Designing a Minibinder Against an Archaeal DUF35 Domain

The target is a DUF35 domain-containing protein from Candidatus Bathyarchaeota archaeon; DUF marks a domain of unknown function. The binder is a 66-residue helical minibinder. Every structure and binding effect described here is computed, and none has been measured.

Target sequence: MSEYLVSKFWEGVNNEELNGCECTSCGKLMLPARIICPSCGSRDLTDKGYKGTGTVKTKTKIHVPLPRFQSISPHGVGIIDLDEGVSISGLLLDDPEIGDRVKAVYLEDGEKKLLAFKPT

Starting binder sequence: PSEFDRFHLETIEFFKKNYPGDPEAVEDLEMFHEMLKQYFGDELSDEQLIEIYRSHAENMIKQLNQ

Folding the sequences together gives this model.
Amino acid sequence: MSEYLVSKFWEGVNNEELNGCECTSCGKLMLPARIICPSCGSRDLTDKGYKGTGTVKTKTKIHVPLPRFQSISPHGVGIIDLDEGVSISGLLLDDPEIGDRVKAVYLEDGEKKLLAFKPT
Amino acid sequence: PSEFDRFHLETIEFFKKNYPGDPEAVEDLEMFHEMLKQYFGDELSDEQLIEIYRSHAENMIKQLNQ
């Protein structure tokens, strides 16, 4: 991924936004945004914001102590299938199961925010 | 490249070779690697990052083999 596009994605997260793009030629959704559609090679991409609601696709427990993130218990990360049809990684709060409904929440981390998901 | 970055690249090649019909797995791993570096890269050792990443990749393999 381009360093510029990755940094723009994290800037979006700091503003509580999930910003990506959609290929107008084939309809592939992307999060984060890309310059070229990886499915069809088109450069005809439009900005798309995602709501942050979806279902847990994968979950992985973190057994390493994370003193900065003590409110995450158990400490988990995972992949979420967003309702719009694209996936994203994030922290998992309250230990959801695969298939559970979740929504994005944005945790303070100094001057930045962390993307997390909690059960709805 | 860090030890974590090398492990990530080896994992990506494993998925491309063994799961070519599941390109979304590679996309998910790319984002997962980026997230771990962004959130934990300054706090966790490469060994700790690899452990989280490996556990995630193993879970993906279990799902793909079902």

The site on the target combines a helix, carrying Phe9 and Trp10, with several strands and loops. Greasy residues such as Ile62, Leu66, Phe69, Val77 and Leu91 lie among positive ones such as Lys28, Lys57, Arg68 and Lys112. The binder meets this surface mainly with its second helix, and its third helix adds contacts along the target's Lys57 to Ile62 strand. Each round makes one change to the parent sequence, the best design so far.

1. Binder residue Glu30, on the second helix, only grazes target Met1. With respect to the target, does the Glu30 to Tyr variant bind more tightly than the parent sequence? No; binding is predicted to be weaker, and the parent stays. Tyr30 finds no steady partner on the target. Elsewhere, binder Glu27 gains a salt bridge with target Arg34, but binder Asp28 loses its own with Lys57. That loss may outweigh the gain, since the new ring brings no contact of its own.

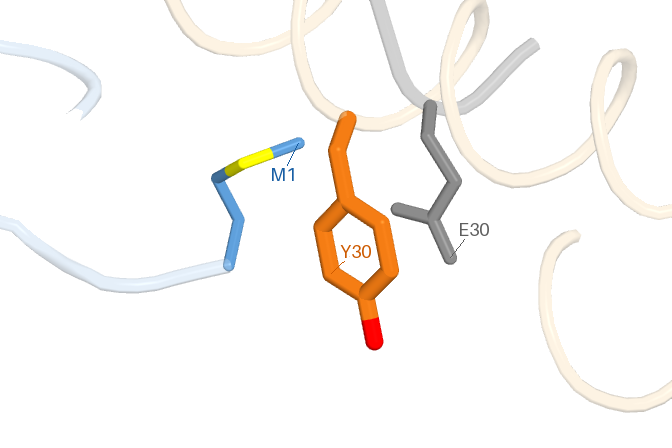
Glu30 to Tyr near target Met1, with the old side chain gray, the new one orange and target residues blue. The close-ups each come from a single predicted structure, whose polar contacts are dashed; a bond that most other predictions lack is treated as absent in the text.

2. Binder Gln38, also on the second helix, lies against target Trp10. Would the Gln38 to Val variant bind the target better or worse than the parent sequence? Worse than the parent, by prediction, so Gln38 remains. Val38 has only slight contact with Trp10, and binder Glu34 loses its hydrogen bond to the same Trp. Val is probably too small to cover the broad aromatic surface.

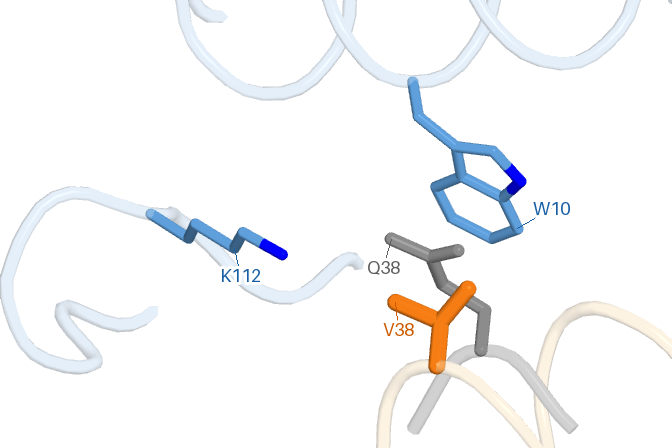
Gln38 to Val beside target residues Trp10 and Lys112.

3. Binder Phe40 sits in a greasy part of the site, touching target Ile62, Leu66, Phe69, Val77 and Leu91. Is binding to the target enhanced by the Phe40 to Tyr variant? Yes, it is predicted to be enhanced, and Tyr40 is carried forward into the parent sequence. Tyr40 keeps all of those contacts except Leu91 and adds a hydrogen bond to target His75. The likely reason is that Tyr retains the aromatic ring while its hydroxyl gives a polar neighbor something to bond with.

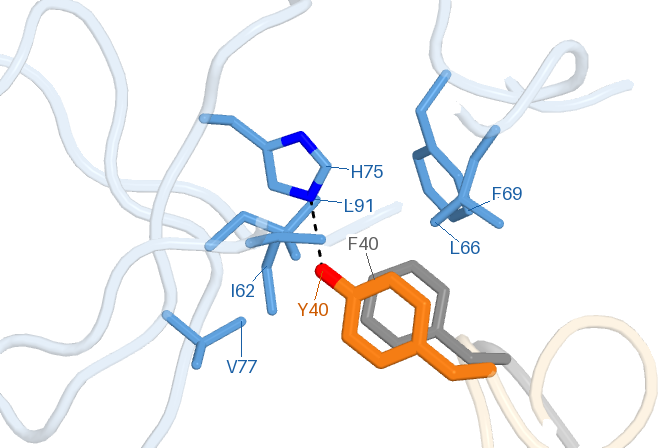
Phe40 to Tyr among target residues Ile62, Leu66, Phe69, His75, Val77 and Leu91.

4. Binder Met35 rests on target Val77, Ser89 and Gly90. With respect to the target, does the Met35 to Asn variant bind more tightly than the parent sequence? No; binding is predicted to be far weaker, and Met35 is kept. Asn35 hydrogen-bonds to Ser89 and touches Trp10, but gives up Val77 and Gly90. A short polar side chain is probably a poor substitute for Met's greasy reach, even with new hydrogen bonds.

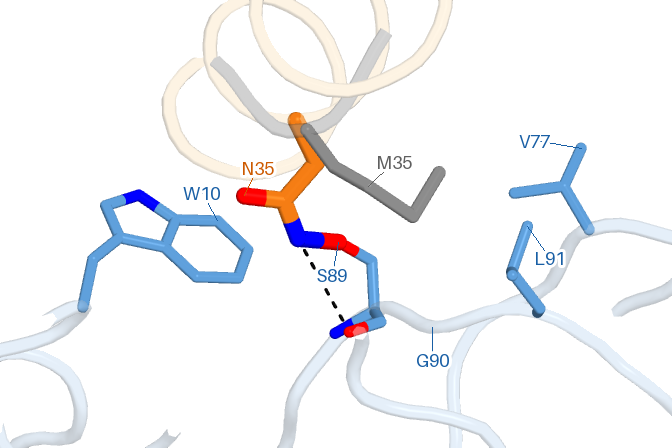
Met35 to Asn near target residues Trp10, Val77, Ser89, Gly90 and Leu91.

5. Binder Tyr40 now touches target Ile62, Leu66, Phe69 and Val77, and hydrogen-bonds to His75. Would the Tyr40 to Asp variant bind the target better or worse than the parent sequence? Much worse than the parent, according to the model, so Tyr40 stays. Asp40 loses every one of those contacts and keeps only a hydrogen bond from its own backbone to Arg68. Binder Tyr39 picks up Ile62, Leu66 and Phe69, apparently without making good the loss. A small charged group is likely to be costly among greasy residues.

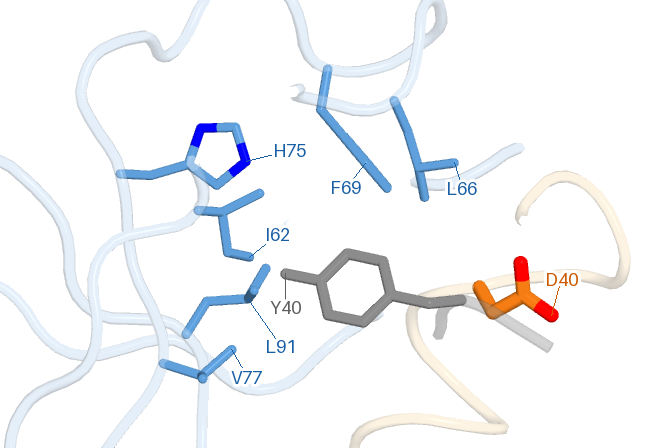
Tyr40 to Asp among target residues Ile62, Leu66, Phe69, His75, Val77 and Leu91.

6. Binder Glu34 touches target Val6 and Trp10 and hydrogen-bonds to Trp10. Is binding to the target enhanced by the Glu34 to Asp variant? No, it is predicted to be greatly diminished, and the parent is unchanged. Asp34 makes only faint contact with Met1, Val6 and Trp10, and its hydrogen bond is gone. The charge is the same, so the shorter side chain is the probable cause.

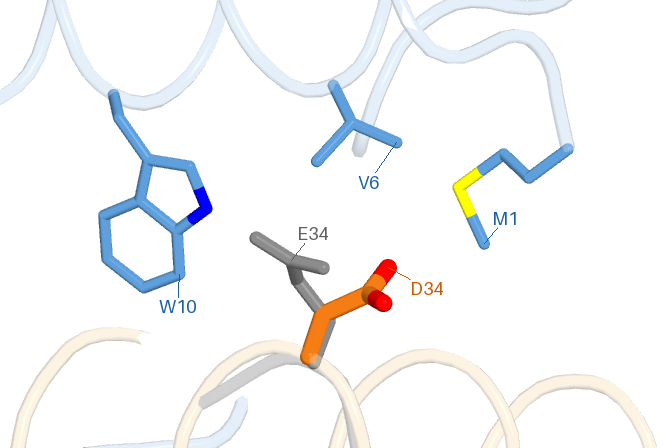
Glu34 to Asp near target residues Met1, Val6 and Trp10.

7. Binder Asp28 forms a salt bridge with target Lys57 and rests against Ile79. With respect to the target, does the Asp28 to Gln variant bind more tightly than the parent sequence? No; binding is predicted to be far weaker, and Asp28 remains. Gln28 still touches Ile79 and reaches Ser87, but it has no contact with Lys57. Losing the paired opposite charges probably matters here.

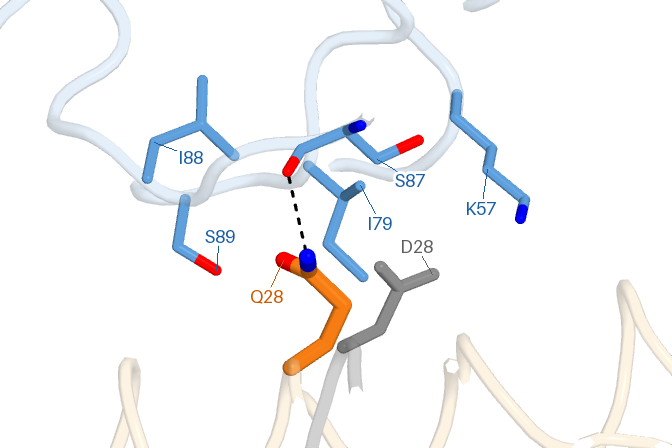
Asp28 to Gln near target residues Lys57, Ile79, Ser87, Ile88 and Ser89.

8. Position 38 returns, with binder Gln38 still lying against target Trp10. Would the Gln38 to Tyr variant bind the target better or worse than the parent sequence? Better than the parent, by prediction, and Tyr38 is carried forward. Tyr38 covers Trp10, touches Lys112 and forms a hydrogen bond to Lys112 through its own backbone. The neighboring Tyr39 also gains a hydrogen bond to the backbone of Lys113. A large aromatic side chain probably suits Trp10 better than Gln does.

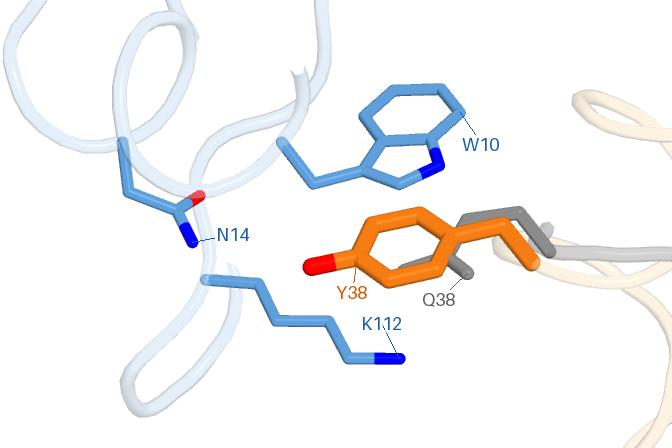
Gln38 to Tyr beside target residues Trp10, Asn14 and Lys112.

9. Binder Glu43, near the end of the second helix, forms a salt bridge with target Arg68. Is binding to the target enhanced by the Glu43 to Gln variant? No, it is predicted to be essentially unaltered, and Glu43 is retained. Gln43 hydrogen-bonds to the backbone of Arg68 and touches Phe69, while binder Asp42 forms a salt bridge with Arg68. That replacement charge pair may explain the even result.

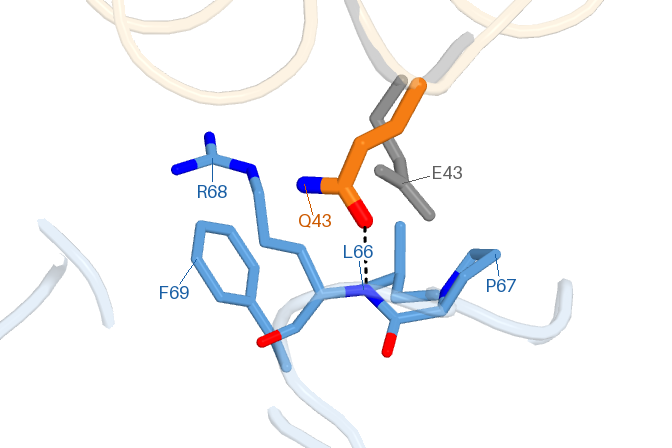
Glu43 to Gln near target residues Leu66, Pro67, Arg68 and Phe69.

10. Binder Ile52, on the third helix, sits against target Ile62. With respect to the target, does the Ile52 to Tyr variant bind more tightly than the parent sequence? No; binding is predicted to be far weaker, and Ile52 stays. Tyr52 keeps Ile62, adds Thr60 and hydrogen-bonds to the backbone of His63. Yet on the second helix, Tyr38 and Tyr39 lose hydrogen bonds and Glu43 loses its salt bridge. The larger ring may disturb how the binder settles, though the contacts alone do not prove it.

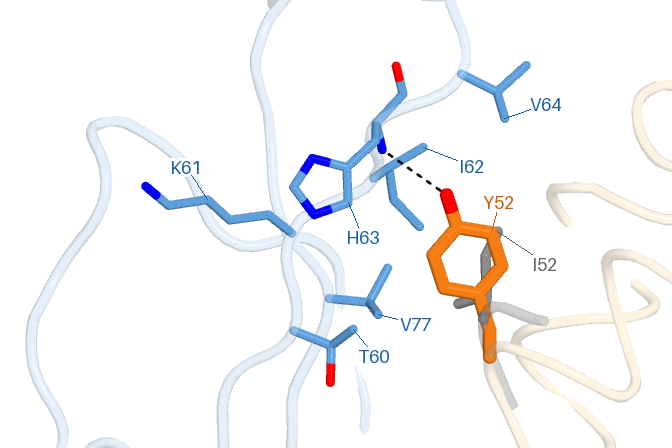
Ile52 to Tyr near target residues Thr60, Lys61, Ile62, His63, Val64 and Val77.

11. Binder Glu43 is again paired with target Arg68. Would the Glu43 to Tyr variant bind the target better or worse than the parent sequence? Worse than the parent, the model predicts, so Glu43 is kept. Tyr43 still touches Arg68 but cannot form the salt bridge. Contacts from Tyr38 to Lys112 and from Tyr39 to Lys113 also disappear. Unlike Gln43, Tyr43 comes with no replacement charge pair, which may be why it fares less well.

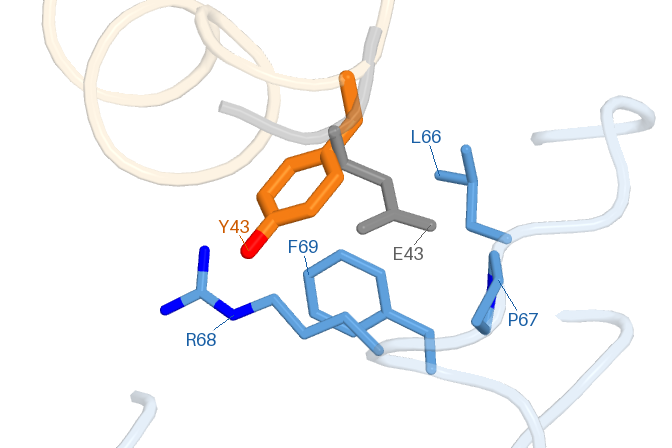
Glu43 to Tyr near target residues Leu66, Pro67, Arg68 and Phe69.

12. Binder Tyr39 touches target Trp10, Leu91 and Leu114, and its side chain hydrogen-bonds to the backbones of Lys113 and Leu115. Is binding to the target enhanced by the Tyr39 to Val variant? No, it is predicted to be essentially unaltered, and Tyr39 remains in the parent. Val39 loses Trp10 and both side-chain hydrogen bonds, but keeps Leu91 and Leu114 and adds Phe69. Its nonpolar character probably suits these greasy neighbors well enough to offset the losses.

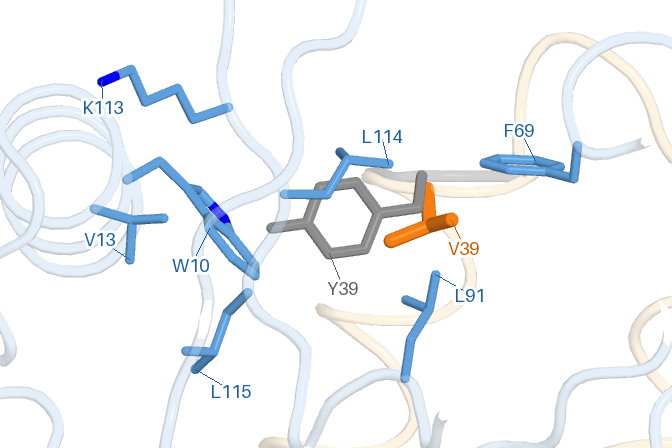
Tyr39 to Val near target residues Trp10, Val13, Phe69, Leu91, Lys113, Leu114 and Leu115.

13. An earlier change is tried again in the updated parent, where binder Asp28 still pairs with target Lys57 and touches Ile79. With respect to the target, does the Asp28 to Gln variant bind more tightly than the parent sequence? No, binding is predicted to be essentially unchanged, and Asp28 stays. This time Gln28 hydrogen-bonds to both Lys57 and Ser87 while still touching Ile79. Those bonds, absent in the first attempt, probably compensate for the lost salt bridge.

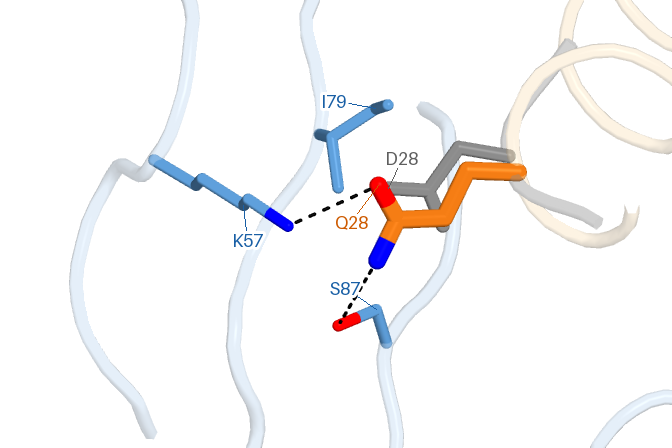
Asp28 to Gln near target residues Lys57, Ile79 and Ser87.

14. Binder Tyr38 covers target Trp10 and touches Lys112, to which its backbone also hydrogen-bonds. Would the Tyr38 to Arg variant bind the target better or worse than the parent sequence? Worse than the parent, by prediction, so Tyr38 is kept. Arg38 still reaches Trp10, but places a positive charge close to the positive Lys112. Repulsion between like charges is the likely problem.

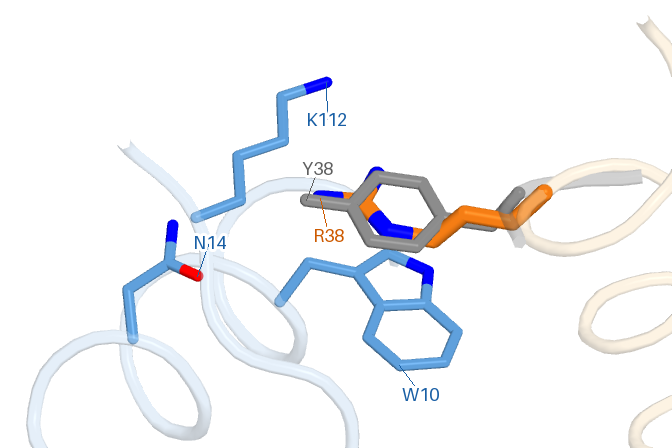
Tyr38 to Arg beside target residues Trp10, Asn14 and Lys112.

15. Binder His56, on the third helix, rests against target Thr58 and Ile79. Is binding to the target enhanced by the His56 to Ile variant? Yes, it is predicted to be enhanced, and Ile56 is carried forward. Ile56 keeps Thr58, gives up Ile79, and gains Lys59 and Thr60. Nearby, binder Ser55 hydrogen-bonds to Thr60 and Asn59 to Thr58. A nonpolar side chain probably sits more comfortably than His against this strand.

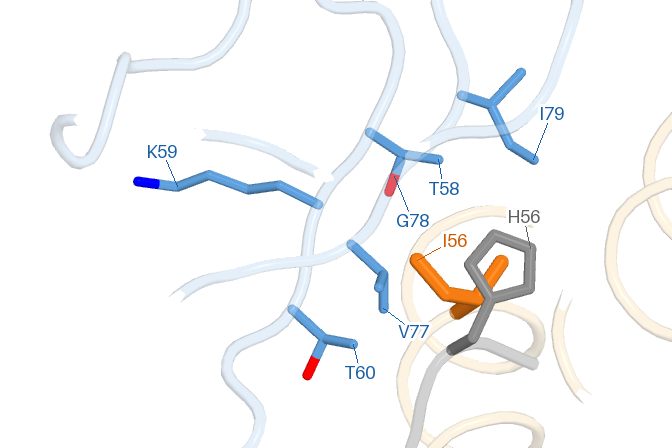
His56 to Ile near target residues Thr58, Lys59, Thr60, Val77, Gly78 and Ile79.

16. Binder Glu30 now forms a salt bridge with target Arg34. With respect to the target, does the Glu30 to Ile variant bind more tightly than the parent sequence? No, binding is predicted to be essentially unchanged, and Glu30 stays. Ile30 gives up the salt bridge and rests on Met1 instead, while binder Glu34 loses its own contact with Met1. A greasy contact probably stands in for the charged one.

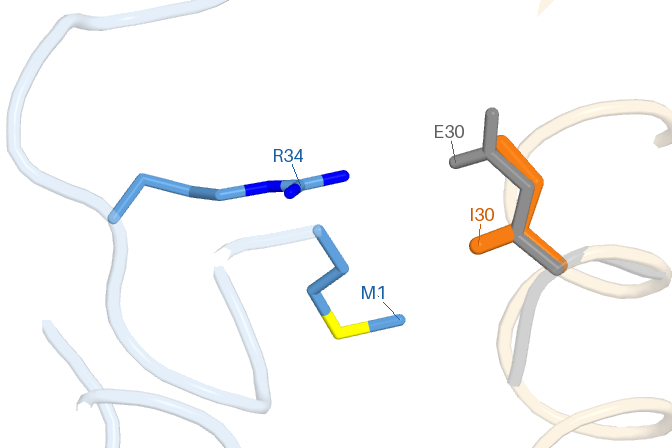
Glu30 to Ile near target residues Met1 and Arg34.

17. Binder Glu27, near the start of the second helix, forms a salt bridge with target Lys28. Would the Glu27 to Arg variant bind the target better or worse than the parent sequence? Neither; it is predicted to be about the same, and Glu27 remains. Arg27 loses the salt bridge and puts its positive charge close to that of Lys28. The contacts suggest a penalty that the prediction does not show, and they do not explain why.

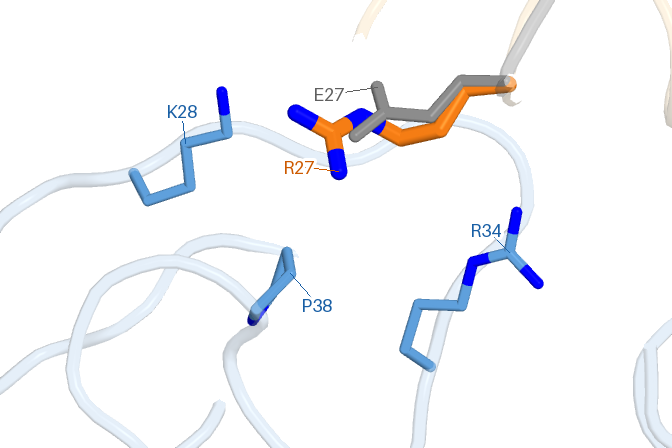
Glu27 to Arg near target residues Lys28, Arg34 and Pro38.

18. Binder Ser55 touches target Thr60 and hydrogen-bonds to it. Is binding to the target enhanced by the Ser55 to Leu variant? No, it is predicted to be essentially unaltered, and Ser55 is kept. Leu55 has only a light touch on Thr60 and cannot form the hydrogen bond, and binder Tyr40 loses Ile62. That Ser55 bond probably contributes little.

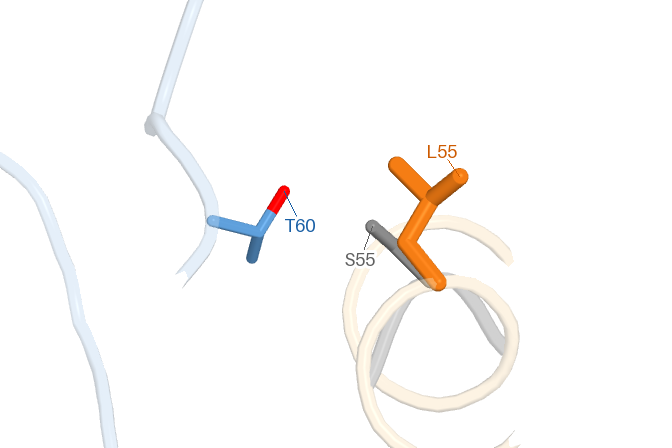
Ser55 to Leu beside target residue Thr60.

19. Binder Gln48, at the start of the third helix, rests against target Val64. With respect to the target, does the Gln48 to Met variant bind more tightly than the parent sequence? No, binding is predicted to be essentially unchanged, and Gln48 stays. Met48 makes looser contact with Val64. Its greasier character apparently brings no advantage, perhaps because it finds no firm partner.

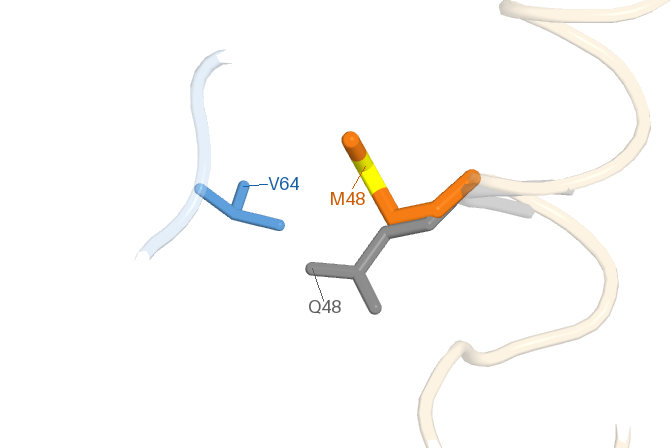
Gln48 to Met beside target residue Val64.

The best design is therefore the starting sequence with three changes: Gln38 to Tyr, Phe40 to Tyr and His56 to Ile. Together they are predicted to bind far better than the start.

Final binder sequence: PSEFDRFHLETIEFFKKNYPGDPEAVEDLEMFHEMLKYYYGDELSDEQLIEIYRSIAENMIKQLNQ

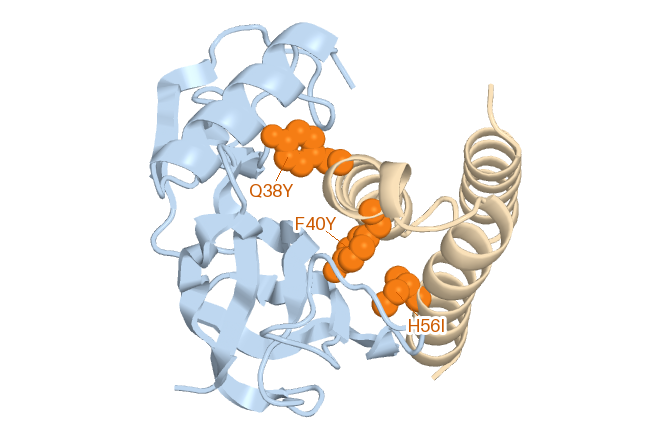
The whole final complex, with the target pale blue, the binder pale orange and the side chains that differ from the start shown as orange spheres.

What does this target want from a binder? The predictions favor a second helix that carries most of the interface. Position 40 needs an aromatic side chain for the greasy pocket around Ile62, Leu66 and Phe69, with Tyr preferred to Phe and Asp strongly disfavored. Position 38 favors Tyr against Trp10; Val appears too small, and Arg brings unwelcome positive charge near Lys112. Met35 and Glu34 are best left alone, since a polar Asn and a shorter Asp are each predicted to cost a great deal.

On the third helix, Ile is favored at position 56 over His, and at position 52 over the bulkier Tyr. Near the target's lysines and arginines, acidic residues are reasonable but not always essential. Gln at 28 is predicted to be harmful in one parent and neutral in a later one, and at 43 Gln holds up where Tyr does not. Positions 27, 39, 48 and 55 each tolerate the single replacement tried, and position 30 accepts Ile but not Tyr. The main things to avoid are small or charged groups in the greasy pocket, added positive charge beside Lys112, and large rings with no room or no partner.